Redesigning a minibinder for an archaeal MIP18 family-like protein

The target is a MIP18 family-like domain-containing protein from the archaeon Methanobrevibacter, and the sequence shown may be one domain of it. The binder is a minibinder of 82 residues. Both the structures and the outcomes described here are computer predictions, and no experiment has confirmed any of them.

Target sequence: MSEDIVSDIRNAIYPVLDPHMGISVIDMGIVQSIDVNDGVADIVIKPTNPACMSITRVAVQVKELAGRVEGVDKVHVKIIEHAMADTLNEMINRD

Starting binder sequence: SYGTVMAMLIAKFLSKKSLREFIERNRSRLTDRDIDQVRQLIDIIDSGPGAVARMARVIAGMKTSLTMLLEEAIPEAWQRQQ

Modelled complex:
């Protein structure tokens, strides 16, 4: 597991803010884990409550910014502990 | 894109009727421009192939406060369909 790539991803997504609080999703604990294997970044995010649809915007921003990091070929974002997790994960990771 | 994801969610869970109800429910918090943009979605929704892409473009032009209000309508509609 490359600590340099994970750190680069964390730094790249740090500017993503929770739209309600205006605080970095990193500082809020919304980003639960970042793992990179063979150029595939697996990022797990957890909304502040199970009905929060702002997690959709966060997930898209995280996916886009993480994908710009050198060494990252593909980004998979997984939303956990959301009532609509299956639907959201399908739409966010499409294509 | 965020606009595409929101357009897919709206197309899947909302309707012309629910978007009209959204306007009425939120009228005190919506500017005239906000209402115009939602009416554009009403015109596009269920219009066939390409509707998602057209709605995504409208959504991309919306301010965050409007998109956050629209986001709130989706879980309610999803729950009713379960």
């Amino acid at each position: 597991m490359s600590e340099d790539i994970v750190s680069d991803i964390r730094n790249a997504i740090y500017p993503v803010l929770d739209p309600h609080m205006g605080i970095s999703v990193i500082d809020m604990g919304i980003v639960q884990s970042i793992d990179v294997n063979d150029g595939v970044a697996d990022i797990v995010i957890k909304p502040t409550n199970p009905a929060c649809m702002s997690i959709t915007r966060v997930a898209v921003q995280v996916k886009e910014l993480a994908g710009r990091v050198e060494g990252v070929d593909k980004v998979h974002v997984k939303i956990i502990e959301h009532a609509m997790a299956d639907t959201l994960n399908e739409m966010i990771n499409r294509d | 894109s965020y606009g595409t994801v929101m357009a897919m969610l709206i197309a899947k869970f909302l309707s012309k009727k629910s978007l009209r109800e959204f306007i009425e429910r939120n009228r005190s918090r919506l500017t005239d421009r906000d209402i115009d943009q939602v009416r554009q979605l009403i015109d596009i929704i269920d219009s066939g192939p390409g509707a998602v892409a057209r709605m995504a473009r409208v959504i991309a032009g919306m301010k965050t406060s409007l998109t956050m209000l629209l986001e709130e309508a989706i879980p309610e509609a999803w729950q009713r369909q379960q």

The site combines helix residues (M53, S54, T56, R57, V60, E64, T87, L88, M91, I92) with loop residues (P19, H20, A51, H82, A83, M84, R94, D95). Much of it is greasy, with methionines prominent, but R57 and R94 add positive charge. The starting binder meets it with two helices. From helix 1, Y2, V5, M8, L9, K12 and F13 reach the target; from helix 5, T67, M68, E71, I74, P75 and W78 do. Each step below tries one or more changes on the running best, which is replaced only when a variant is predicted to do better.

1. Does the M8R variant hold on to the target more tightly? In the starting binder, M8 sits on helix 1 and lies against target M91 and R94. Seemingly yes: binding is predicted to improve, and M8R joins the running best. The new R8 still covers M91 and R94, and its side chain now hydrogen-bonds to the backbone of M91. That added bond is a likely reason for the gain, even though R8 also brings a positive charge close to the target's own R94.

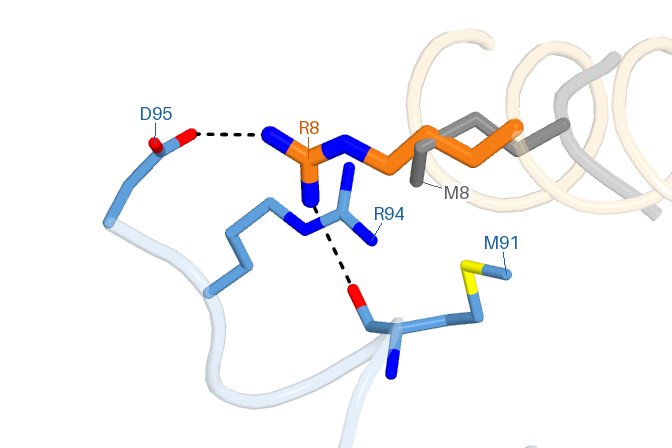
Close-up of M8R, with the old side chain gray, the new one orange and target residues M91, R94 and D95 blue. Dashes in these pictures mark polar contacts in a single prediction; the discussion ignores those that don't recur across predictions.

2. Quick sanity check on R8M/T64L/M68D: gain, loss, or wash? Here R8 returns to methionine, giving up a side chain that bonds to M91's backbone. On helix 5, T64 only grazes target R57, while M68 rests on target H20. Loss, by prediction, so the running best stays as it is. M8 keeps its contact with M91 and R94 but has no hydrogen bond, L64 still only grazes R57, and D68 forms a salt bridge with R57. The missing bond at position 8 may matter more than the new salt bridge, though the three changes are not separated.

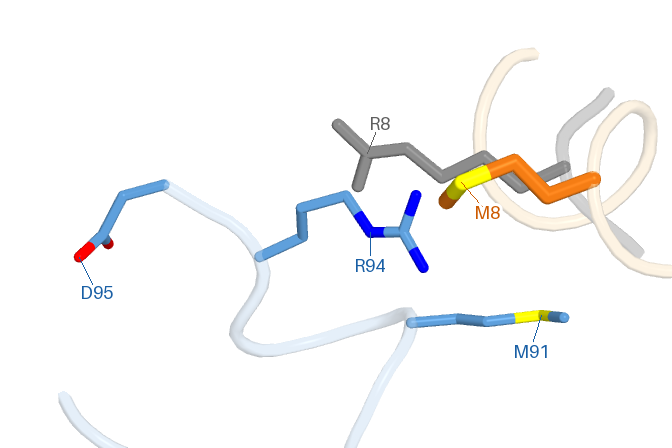
Close-up of R8M, with target residues M91, R94 and D95.

3. How does K12E change binding to the target? K12, on helix 1, lies along target M91. The change is expected to leave binding as it is, and it is not carried forward. E12 lies along M91 just as the lysine does. With no charged partner in contact, the sign of the charge probably counts for little here.

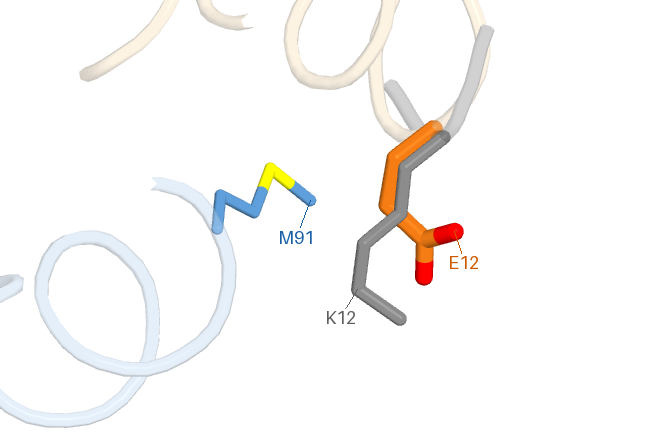
Close-up of K12E, with target residue M91.

4. How would binding to the target shift if the binder took on Q40R? Q40 belongs to helix 3 and has no lasting contact with the target. Binding would probably not shift, and the running best is unchanged. R40 makes no lasting contact either, so the simplest inference is that this position lies too far from the site to matter.

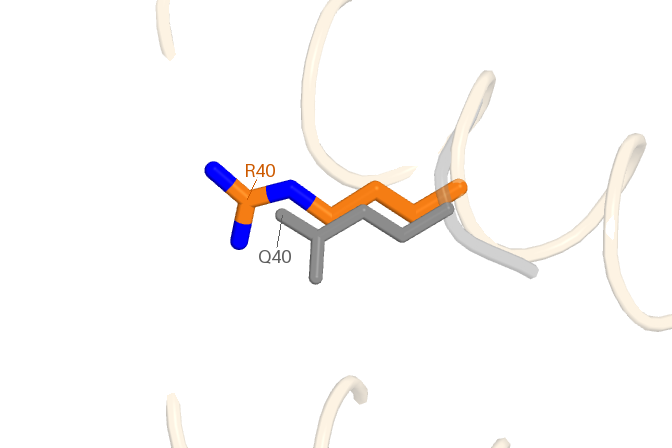
Close-up of Q40R, where no target residue is near enough to be drawn.

5. Should R8W/T67W be avoided? R8 bonds to the backbone of target M91 and covers M91 and R94, while T67 on helix 5 hydrogen-bonds to target R57. Yes: predicted binding drops sharply, and neither change is kept. W8 still covers M91 and R94, and W67 lies against R57, but both hydrogen bonds are gone. So are Y2's bond to R57, V5's contact with V60 and L9's contact with M91. Two bulky side chains may be disturbing their neighbors, but the pair cannot be divided into separate effects.

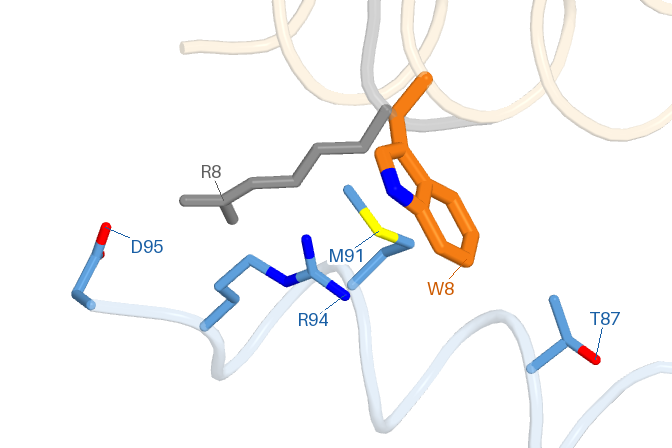
Close-up of R8W, with target residues T87, M91, R94 and D95.

6. Does the R57E/K63D/P75G variant hold on to the target more tightly? The first two positions are the binder's own R57, on helix 4, and K63, in a loop; neither has a lasting contact with the target. P75, on helix 5, rests against target M53. Seemingly yes, and by a large predicted margin, so all three changes join the running best. E57 and D63 still stay clear of the target, and G75 merely brushes M53 and M84. The direct contacts do not explain the gain, and nothing shows which change is responsible.

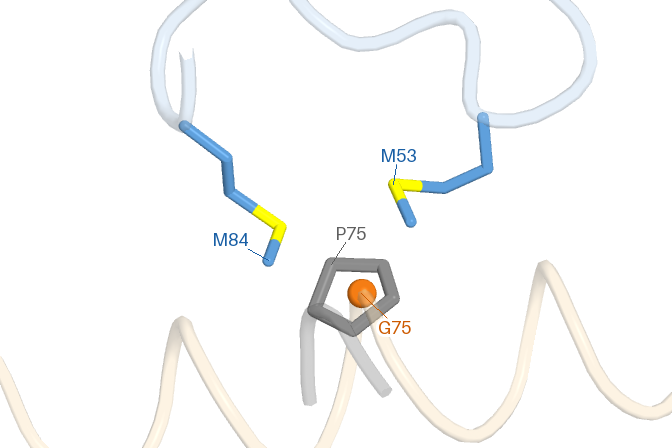
Close-up of P75G, with target residues M53 and M84.

7. Quick sanity check on S1R/Y2H: gain, loss, or wash? S1, in the loop at the start of the chain, skims target V60 and E64. Y2 hydrogen-bonds to target R57 and lies against R57 and V60. Loss, and a large one by prediction, so the running best stands. R1 still only skims V60 and E64. H2 bonds to T56 and touches T56, R57 and V60, while E71 gains a hydrogen bond to S54. These contacts look respectable and do not account for the fall, nor can it be assigned to one change.

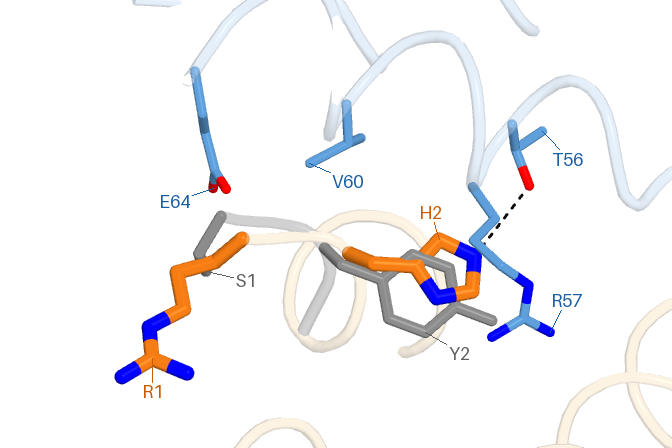
Close-up of S1R and Y2H, with target residues T56, R57, V60 and E64.

8. How does E72Q change binding to the target? E72, on helix 5, makes only slight contact with target M53. The change is predicted to leave binding as it is, and it is not adopted. Q72 has the same slight contact, so removing the charge probably costs nothing because that charge has no partner on the target.

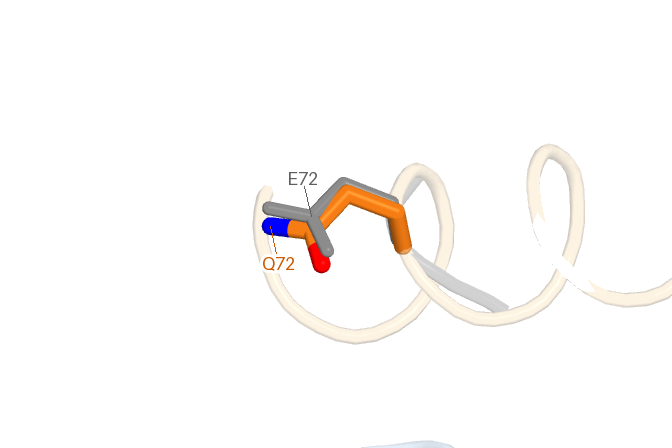
Close-up of E72Q, where no target residue is near enough to be drawn.

9. How would binding to the target shift if the binder took on V5L/E71K? V5 sits on helix 1 among target V60, M91 and I92. E71, on helix 5, rests against target M53 and forms a salt bridge with R57. Binding would likely weaken a great deal, so neither change is carried forward. L5 keeps V5's contacts and adds T56, and Y2 also reaches T56. K71 still touches M53 but sets a positive charge near R57, and the hydrogen bonds from Y2 and T67 to R57 disappear, as does I74's contact with M53. Repulsion between K71 and R57 is a plausible cause, though V5L is not ruled out.

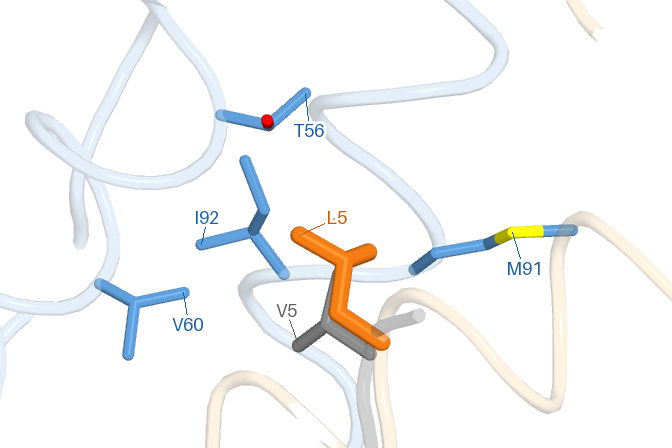
Close-up of V5L, with target residues T56, V60, M91 and I92.

10. Should Y2F/M68F/E71K be avoided? In the running best, Y2 bonds to target R57 and lies against R57 and V60, M68 lightly touches H20 and R57, and E71 pairs with R57 while resting on M53. Yes: binding is again predicted to drop sharply, and the running best holds. F2 covers T56, R57 and V60 but cannot hydrogen-bond through its side chain. F68 has only a light touch on S54, and I74 loses M53. K71 once more puts like charge beside R57, which makes it a reasonable suspect in both this step and the last, but not a proven one.

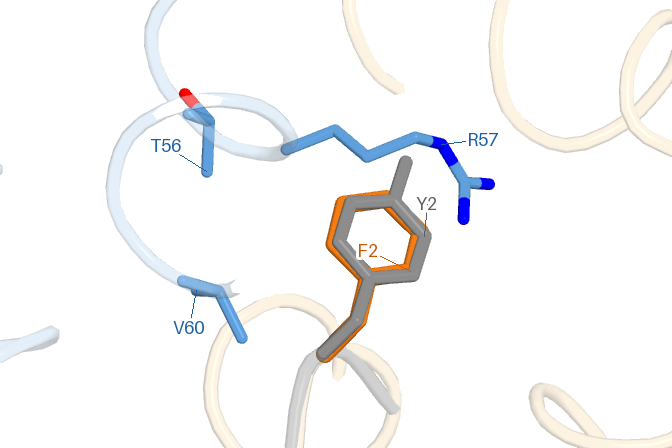
Close-up of Y2F, with target residues T56, R57 and V60.

11. Does the S1D/F13V/E71Q variant hold on to the target more tightly? S1 skims target V60 and E64, F13 on helix 1 lies against M84 and T87, and E71 touches M53 and pairs with R57. Seemingly not; its predicted grip stays similar, and the running best is kept. D1 behaves like S1, while the smaller V13 only grazes M84. Q71 still rests on M53, and its side chain hydrogen-bonds to the backbone of M53 and R57. Y2's bond to R57 is lost. An uncharged Q71 avoids repelling R57, which may help explain why this trio fares better than the variants with K71.

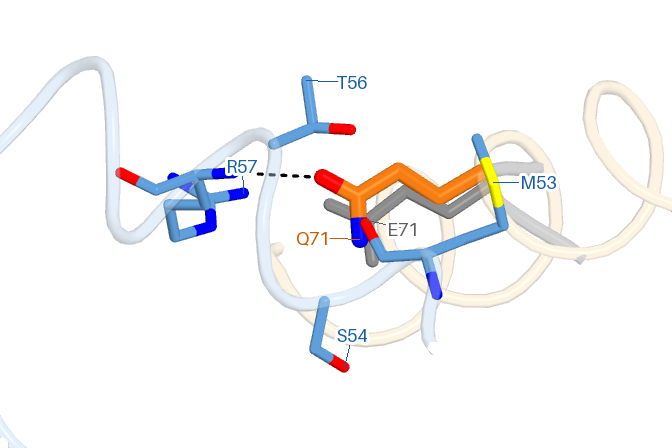
Close-up of E71Q, with target residues M53, S54, T56 and R57.

12. Quick sanity check on K12E, now on a different running best: gain, loss, or wash? K12 still lies along target M91, as it did when this change was first tried. Wash, by prediction, and the lysine stays. E12 makes the same contact with M91. The repeat suggests that this position accepts either charge, probably because neither finds a partner.

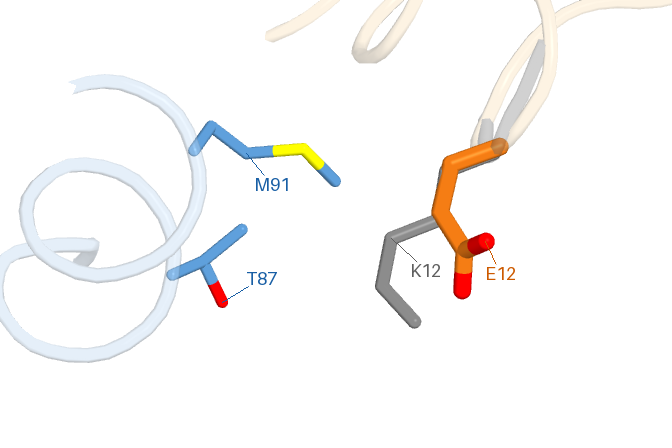
Close-up of K12E, with target residues T87 and M91.

13. How does T64L/G75F change binding to the target? T64 only grazes target R57, and G75, which has no side chain to offer, just brushes M53 and M84. The pair is predicted to boost binding, and both changes join the running best. L64 now lies against P19 and R57, while F75 covers A51, M53, H82, A83 and M84. Y2's hydrogen bond and E71's salt bridge, both to R57, are lost. The new greasy contact probably outweighs them, and F75 adds most of it, but the two changes are not tested apart.

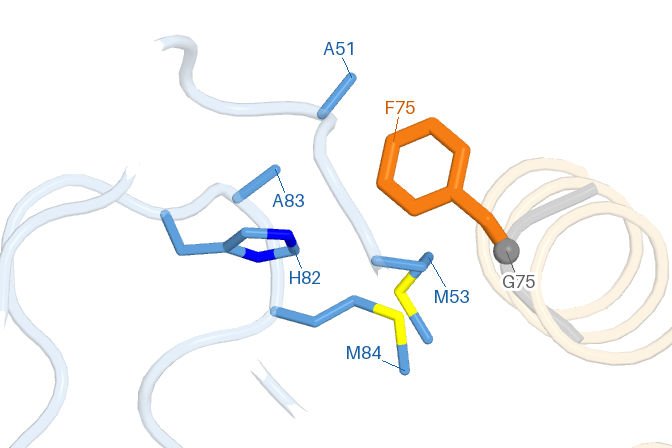
Close-up of G75F, with target residues A51, M53, H82, A83 and M84.

14. How would binding to the target shift if the binder took on Y2Q? In the running best, Y2 lies against target R57. Binding would likely weaken, so the tyrosine stays. Q2 rests on V60 instead of R57, and I74 loses M53, although K12 gains T87 and E71 recovers its salt bridge with R57. With only one change made, the loss belongs to position 2. Glutamine has no aromatic ring to lay against R57, which is a likely reason.

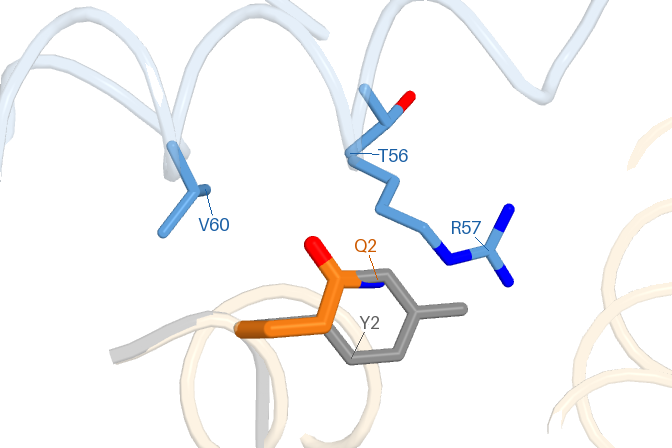
Close-up of Y2Q, with target residues T56, R57 and V60.

15. Should R29Q be avoided? R29 is on helix 2 and has no lasting contact with the target. Not necessarily; it is predicted to be neutral, and it is not carried forward. Q29 stays clear of the target too, and the one difference is that M68 now reaches P19. Losing a charge this far from the site probably has little effect.

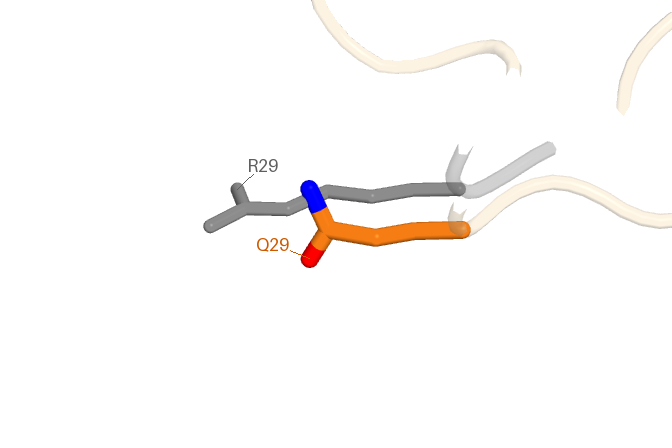
Close-up of R29Q, where no target residue is near enough to be drawn.

16. Does the R8E/E71W variant hold on to the target more tightly? R8 bonds to the backbone of target M91 and covers M91 and R94, while E71 rests against M53. Seemingly not; its grip is predicted to loosen greatly, and the running best stands. E8 forms a salt bridge with R94 and still touches M91, but the bond to M91's backbone is gone. W71 reaches M53 and M84, yet V5 loses V60, L64 loses R57 and M68 loses H20. The lost bond and contacts may outweigh the new salt bridge, with the two changes again unseparated.

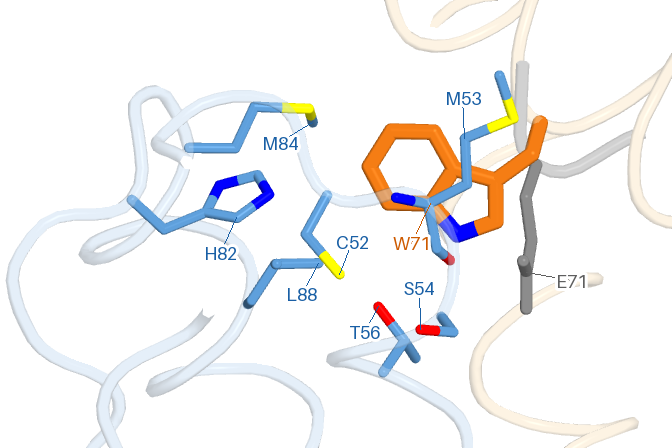
Close-up of E71W, with target residues C52, M53, S54, T56, H82, M84 and L88.

The overall best is therefore the design from step 13. It differs from the start by M8R, R57E, K63D, T64L and P75F, and it is predicted to bind far better, through a confidently modelled interface.

Final binder sequence: SYGTVMARLIAKFLSKKSLREFIERNRSRLTDRDIDQVRQLIDIIDSGPGAVARMAEVIAGMDLSLTMLLEEAIFEAWQRQQ

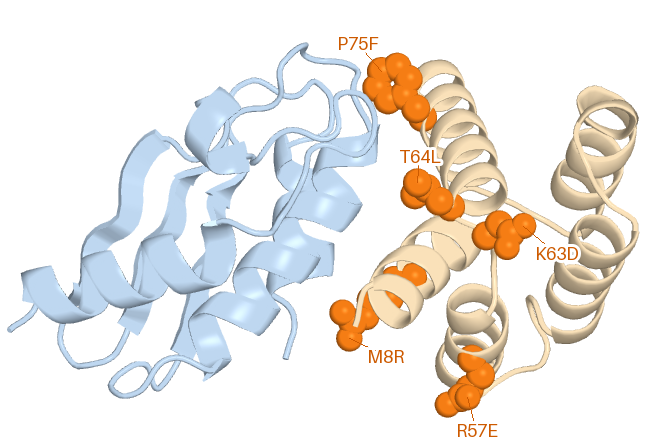
The whole final complex, with the target pale blue, the binder pale orange and the side chains that differ from the start shown as orange spheres.

What does this target want from a binder? The predictions favor two helices that cover its greasy patch while handling its arginines with care. On helix 1, they favor arginine at position 8, where it can bond to the backbone of M91. Methionine does worse there on its own, and tryptophan and glutamate appear only in weaker combinations. They favor tyrosine at position 2, since glutamine alone weakens binding. V5 and L9 supply greasy contact around V60, L88, M91 and I92. F13 does the same at M84 and T87, though valine is tolerated there in one combination.

On helix 5, the predictions favor a large aromatic at position 75 beside M53 and M84, supported by I74 and W78. Leucine at 64 is less certain: it appears in one better and one worse combination. T67 can bond to R57, and its only replacement, tryptophan, comes in a much weaker pair. At position 71, glutamate or glutamine looks safer than lysine, which sits near R57 in two much weaker combinations; tryptophan also appears in a poor one.

The choice of residue seems to matter little at positions 12, 29, 40 and 72, at least for the swaps tried. The binder's E57 and D63 arrive with a large gain that their contacts do not explain, so they are worth keeping but not worth turning into a rule. The main things to avoid are added positive charge near R57 and any swap that gains one contact by giving up several others.